Mutating a minibinder against the UPF0225 protein ABV408_14545

The starting design is a helical minibinder of 73 residues that rests a loop and its second and third helices against the UPF0225 protein ABV408_14545 from Pseudomonadota. All structures and binding changes described here are predictions of a computational model, not experimental observations.

Target sequence: MHQTTPPATFPCPCGSGLGYADCCQPHHRGETLPATPEALMRSRYSAFAIGNLGHYLYHTWDPDTRDTALTPELLDQRDCDWLGLEILASSARGSQGTVTFKAHYRPLTATSGADASVLHERSRFRRRQGRWRYLDGEIAPSAASNVPQRNAPCPCGSGKKAKRCCHP

Starting binder: NPELREAERDLQELATGMKDPMAAAYIRWLLEQVRAVRRGAPFSRRAIRRLIRNSRRAIERFRGVLEAYRRRQ

In silico complex, binder last:
Amino acid sequence: MHQTTPPATFPCPCGSGLGYADCCQPHHRGETLPATPEALMRSRYSAFAIGNLGHYLYHTWDPDTRDTALTPELLDQRDCDWLGLEILASSARGSQGTVTFKAHYRPLTATSGADASVLHERSRFRRRQGRWRYLDGEIAPSAASNVPQRNAPCPCGSGKKAKRCCHP
Amino acid sequence: NPELREAERDLQELATGMKDPMAAAYIRWLLEQVRAVRRGAPFSRRAIRRLIRNSRRAIERFRGVLEAYRRRQ
């Protein structure tokens, strides 16, 4: 679920259980700063899910690691429907933090009815001058990082539901 | 198929050079699809054409990331 200008009661895409206005929207508006790596991760997830928040994504990315070839305009664009966020672990120690999560998504190019894919990632964060920023991420060491759809279309391994693959 | 071979090369490099994991998820998904087709998974002709088109669009959209990665090699 997403909106470009959601009403106050719109559920936050990050899955916190709070309304957007009471969760990520104040961060996106620059009214408050996320207090923890988890809060920042949730707010960046919501920005990807809603779209047109590329400036937020760009400026919450640490300048030392930020890919300078990406622009706020490129980050505005949505390539996927983001279907849910599951925080598996988070920690902060001093000015360093990590969040391990699963994000469920369906590329906009997928066929109608295709199963969701999963991004399983461990992201690093750094705090400077009271601001947490995203540094980088890596595939989490455990488990299926991009679990293929159950018995559904692509990516096809050998011998799987090829006919579902062929209905994109 | 030379288009799929070229796309695989470009998508692999783009996936390696893309640092934001959520932005990279789409690239990795496209790469997995291209690899599946090249290994002989049965995709319809229409699905293959769409995969090629979408891969080209992604490569062009993120050309700056791809070129920056290549300069560092």
């Amino acid at each position: 679920m997403h909106q470009t200008t959601p009403p106050a009661t719109f559920p936050c895409p990050c899955g916190s259980g709070l309304g957007y206005a009471d969760c990520c929207q104040p961060h996106h508006r620059g009214e408050t700063l996320p207090a923890t790596p988890e809060a920042l991760m949730r707010s960046r997830y919501s920005a990807f899910a809603i779209g047109n928040l590329g400036h937020y994504l760009y400026h919450t990315w640490d300048p030392d690691t930020r890919d300078t070839a990406l622009t706020p305009e490129l980050l505005d664009q949505r390539d996927c429907d983001w279907l849910g966020l599951e925080i598996l672990a988070s920690s902060a120690r001093g000015s360093q933090g990590t969040v391990t999560f699963k994000a469920h998504y369906r590329p906009l190019t997928a066929t109608s009815g295709a199963d969701a894919s999963v991004l399983h990632e461990r992201s690093r964060f750094r705090r400077r001058q009271g601001r947490w920023r995203y540094l980088d991420g890596e595939i989490a060491p455990s488990a299926a990082s991009n679990v293929p759809q159950r018995n559904a279309p692509c990516p096809c391994g050998s011998g799987k539901k090829a006919k579902r693959c062929c209905h994109p | 198929n030379p288009e799929l071979r070229e796309a695989e090369r470009d998508l692999q490099e783009l996936a390696t050079g893309m640092k934001d994991p959520m932005a990279a998820a789409y690239i990795r998904w496209l790469l997995e699809q291209v690899r599946a087709v090249r290994r002989g998974a049965p995709f319809s002709r229409r699905a293959i054409r769409r995969l090629i088109r979408n891969s080209r669009r992604a490569i062009e959209r993120f050309r700056g990331v791809l070129e920056a990665y290549r300069r560092r090699q």

In the binder's loop, M18 lies against target L70, K19 against W61, and P21 against E121 and Y134, while D20 forms a salt bridge with target R44. From helix 2, M22 sits among target Y45, F48, W82 and L119, and A25, Y26 and W29 cover the stretch from target Y105 to A110. Helix 3 places F62 and V65 on target L70, and R61 beside target L74, Q77 and D79. Each candidate carries one binder mutation and is compared with the reference, meaning the best design so far.

1. The first candidate changes G to F at position 64, in helix 3, where the glycine only grazes target A69. It comes out far ahead in the prediction and becomes the reference. The new ring also makes little contact with A69, but elsewhere binder F62 gains target L74, A23 gains F48, and P21 trades Y134 for L119. Direct contact does not explain the gain. Glycine favors flexibility, so replacing it may steady the helix and help neighboring residues settle.

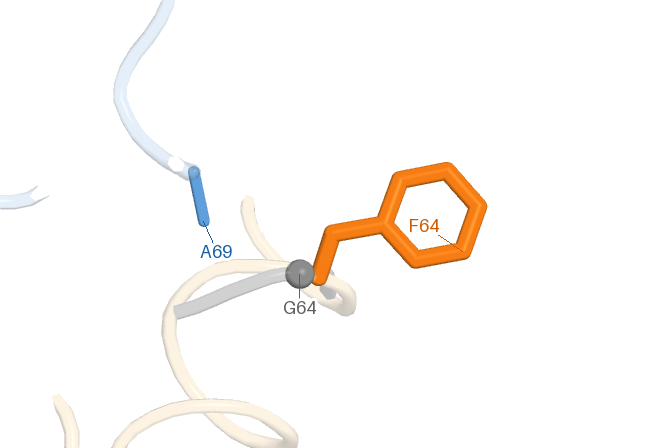
G to F at binder position 64, with the old residue in gray, the new one in orange and target A69 in blue. Each close-up shows one of several predicted models, with close polar atoms joined by dashes; the discussion ignores those that don't recur across predictions.

2. Next is M to R at position 22, in helix 2, where the methionine nestles among target Y45, F48, W82 and L119. This is predicted to destabilize the complex severely, and M22 stays. The model cannot place the candidate with confidence, so there are no new contacts to read. Most likely this aromatic, nonpolar pocket cannot compensate for burying a charge.

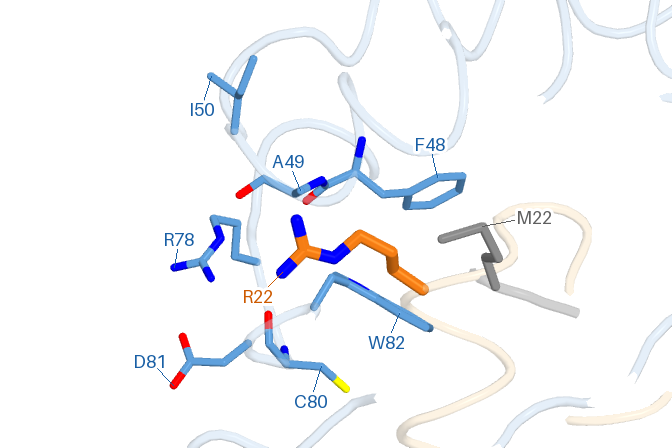
M to R at position 22, overlaid on the earlier pose, with target residues including F48, C80 and W82.

3. In the loop, the mutation is P to F at position 21. The proline rests on target L119, E121 and G137. The candidate outperforms the reference in silico and takes its place, carrying F64 along. The phenylalanine keeps those contacts and extends to target E138 and I139, and the binder's pose shifts. Covering more of these strands may help, as may freeing the backbone from proline's ring.

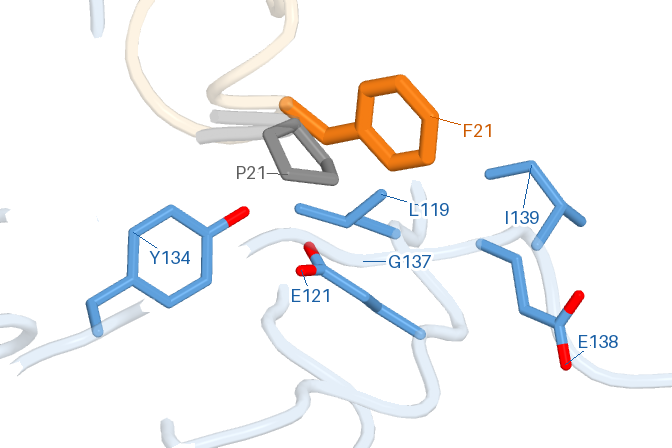
P to F at position 21, shown with target L119, E121, Y134 and G137 to I139.

4. Helix 2 receives A to L at position 25, where the alanine sits against target W82 and Y105. This candidate comes out behind in the prediction, so A25 is kept. The leucine retains both partners and adds target L119, while binder M22 picks up target F101. Extra contact is no benefit here, perhaps because the larger side chain crowds a snug spot next to the methionine pocket.

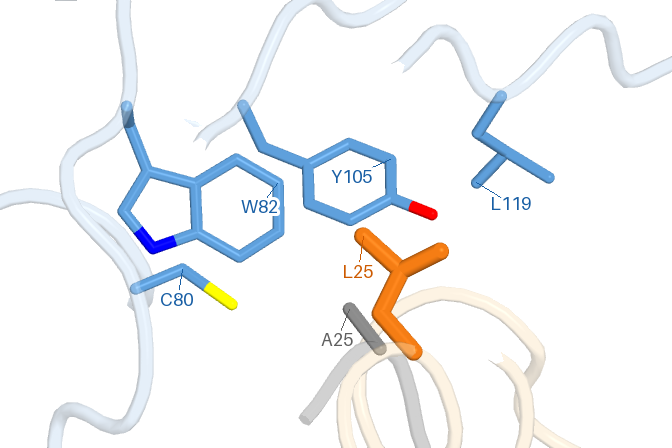
A to L at position 25, near target C80, W82, Y105 and L119.

5. This candidate has R to E at position 61, in helix 3. The arginine forms a salt bridge with target D79 and hydrogen bonds to Q77 and the backbone of L74. The mutation is predicted to be very harmful and is dropped. No reliable pose emerges, but the chemistry suggests a cause: glutamate cannot donate those hydrogen bonds, and it would bring a negative charge toward D79.

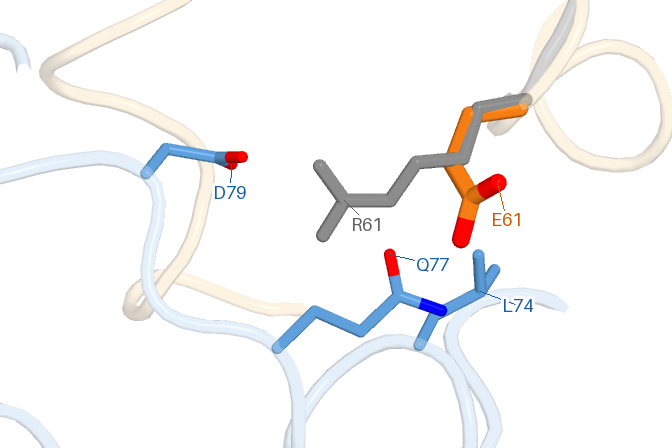
R to E at position 61, overlaid on the earlier pose, with target L74, Q77 and D79.

6. Back in the loop comes D to L at position 20. In the reference, the aspartate pairs with target R44 and lies against W61 and Y134. The prediction is essentially unchanged, and D20 remains. Leucine gives up the salt bridge but touches target F48 as well as W61 and Y134, while binder K19 loses its backbone hydrogen bond to Y134. Nonpolar packing plausibly offsets the lost polar interactions.

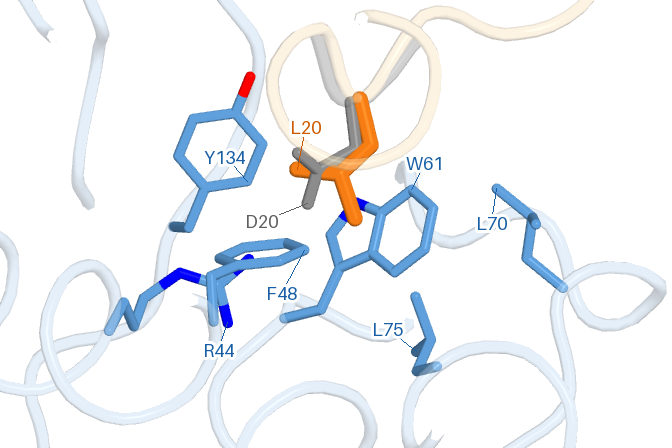
D to L at position 20, with target residues including R44, F48, W61 and Y134.

7. Farther along helix 3 is A to V at position 68, where the alanine just brushes target A69. The change is predicted to be harmless but no help, and the reference stands. Valine makes firmer contact with A69, though this small patch at the rim probably offers too little surface to matter.

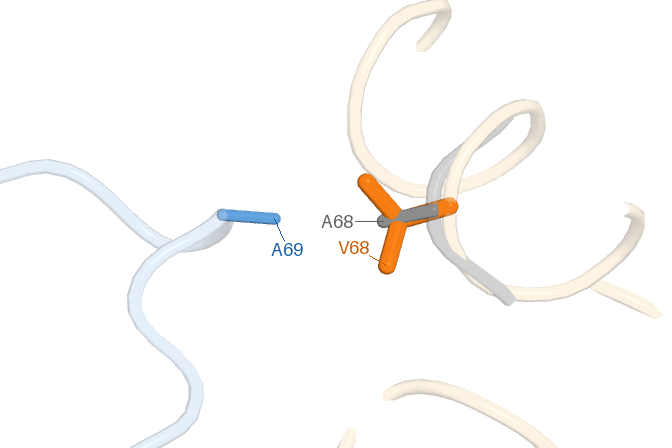
A to V at position 68, beside target A69.

8. The next mutation is K to M at position 19, a loop residue whose backbone now hydrogen bonds to target Y134. The candidate performs on a par with the reference in silico and is not adopted. Methionine preserves the bond, as one would expect of a main-chain interaction, so the lysine's charge appears dispensable.

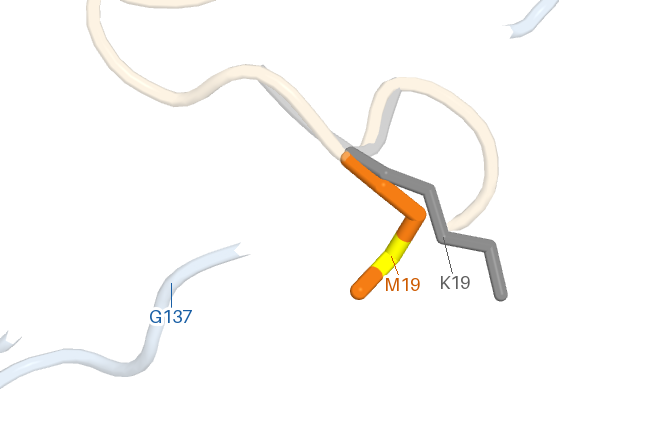
K to M at position 19, shown with target G137.

9. Helix 3 is revisited with F to H at position 64, where the phenylalanine skims target A69. The two come out level in the prediction, and F64 is retained. Histidine lies more closely on A69, while binder R61 loses its packing against target Q77. Since a more polar ring serves equally well, the earlier gain may owe more to replacing glycine than to phenylalanine's hydrophobicity.

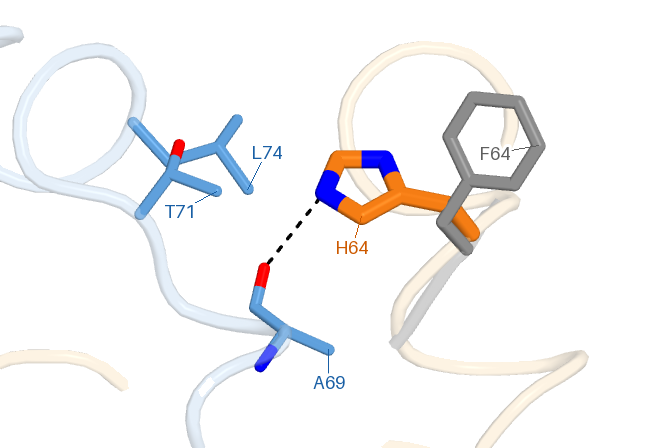
F to H at position 64, near target A69, T71 and L74.

10. Here the mutation is F to H at position 21, whose ring spans target L119, E121 and G137 to I139. It is predicted neither to stabilize nor to destabilize the complex, so F21 stays. Histidine lets go of E138 but hydrogen bonds to E121, and binder R28 reaches target I139. The new interactions may balance the loss of nonpolar surface.

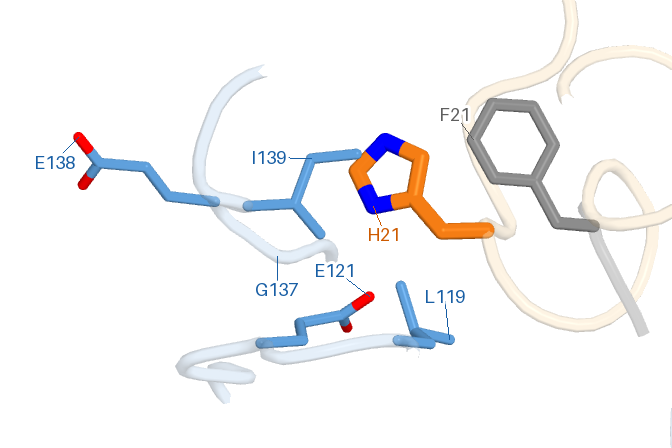
F to H at position 21, against target L119, E121 and G137 to I139.

11. This candidate carries K to R at position 19, the residue linked through its backbone to target Y134. It neither outperforms nor underperforms in silico, and K19 is kept. Arginine makes only glancing contact with target W61, T65 and Y134, and the hydrogen bond is no longer seen. That bond therefore seems to contribute little.

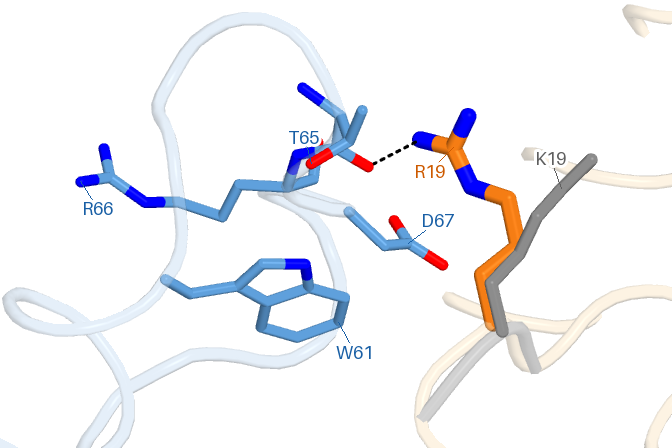
K to R at position 19, near target W61, T65, R66 and D67.

12. Next comes F to K at position 21, replacing the ring that lies over target L119, E121 and G137 to I139. The mutation is predicted to be neutral and is not carried forward. Lysine keeps all these partners except E138. Its aliphatic stem can presumably do the packing while the charged tip stays exposed, an option that position 22 seems to lack.

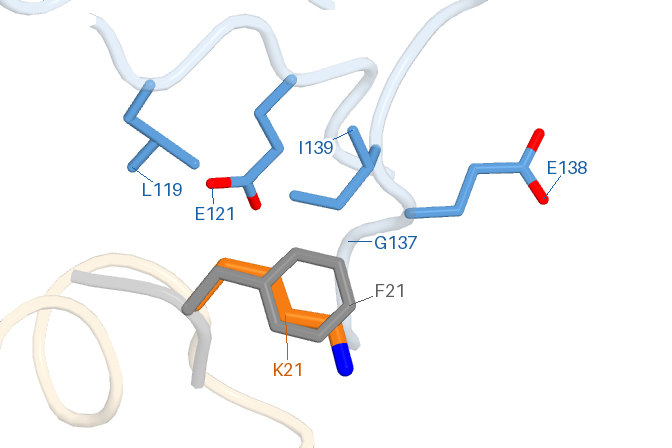
F to K at position 21, alongside target L119, E121 and G137 to I139.

13. In helix 3, the change is N to M at position 54, where the asparagine leans on target T109. The candidate finishes about even in the prediction, leaving the reference as it is. Methionine also rests on T109, and binder R50 gains a hydrogen bond to that residue's backbone. This loop is probably too exposed to reward either change.

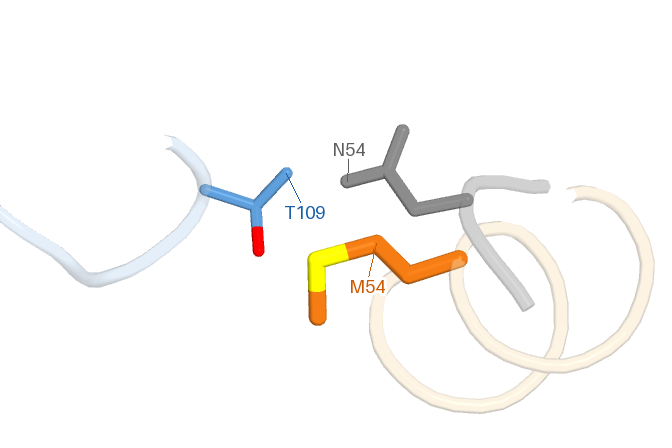
N to M at position 54, next to target T109.

14. The loop now takes F to L at position 21, where phenylalanine covers target L119, E121 and G137 to I139. This is predicted to be harmless, without improving on F21, which stays. Leucine touches the same residues, so aromaticity appears unnecessary. F, H, K and L all lack proline's backbone constraint and all reach I139, and either feature could explain the gain at this position.

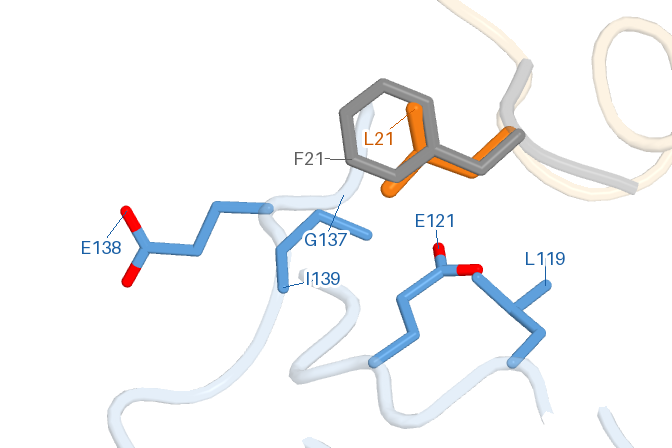
F to L at position 21, over target L119, E121 and G137 to I139.

15. Earlier in helix 3 is R to H at position 50, where the arginine makes only slight contact with target T111. Predicted binding hardly moves, and R50 is retained. Histidine finds no consistent partner on the target, suggesting that this position lies outside the working interface.

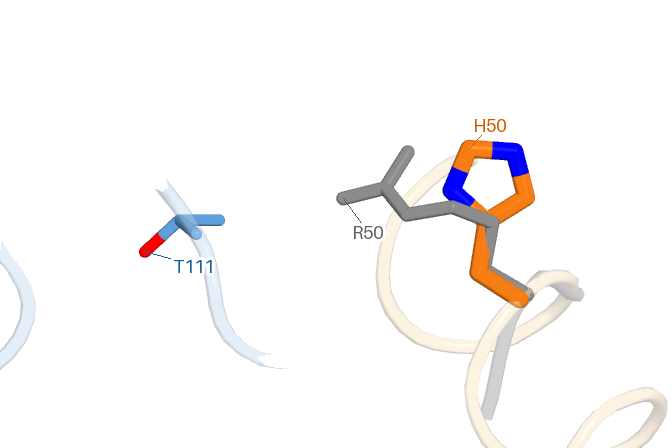
R to H at position 50, with target T111.

The best design overall is candidate 3, which combines G to F at position 64 with P to F at position 21. It comes out far ahead of the starting design in the prediction, and its interface is modelled with confidence.

Final binder: NPELREAERDLQELATGMKDFMAAAYIRWLLEQVRAVRRGAPFSRRAIRRLIRNSRRAIERFRFVLEAYRRRQ

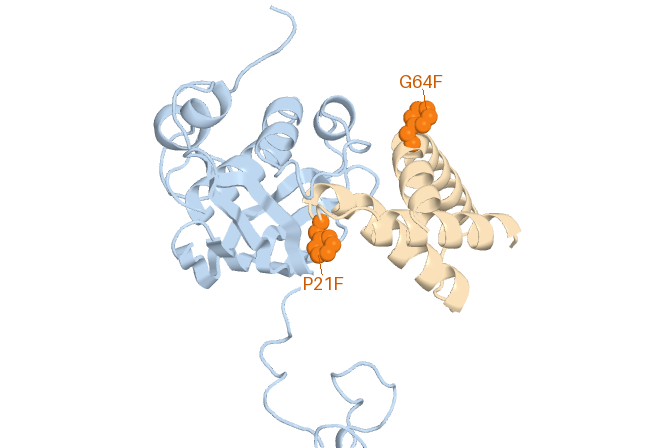
The final complex, with the target in pale blue, the binder in pale orange and the mutated side chains F21 and F64 as orange spheres.

For this target, the predictions favor a nonpolar side chain such as methionine at binder position 22, in the pocket of target Y45, F48, W82 and L119, and a positive hydrogen bond donor such as arginine at 61, facing target L74, Q77 and D79. They favor a small residue at 25, a side chain that reaches target I139 at 21 (F, H, K or L), and F or H at 64. Binder M18, Y26, W29, F62 and V65 pack around target L70 and P107, though they were never varied. Positions 19, 20, 50, 54 and 68 tolerate the substitutions tried, with no predicted gain. The choices to avoid are arginine at 22, glutamate at 61, leucine's bulk at 25, proline at 21 and glycine at 64.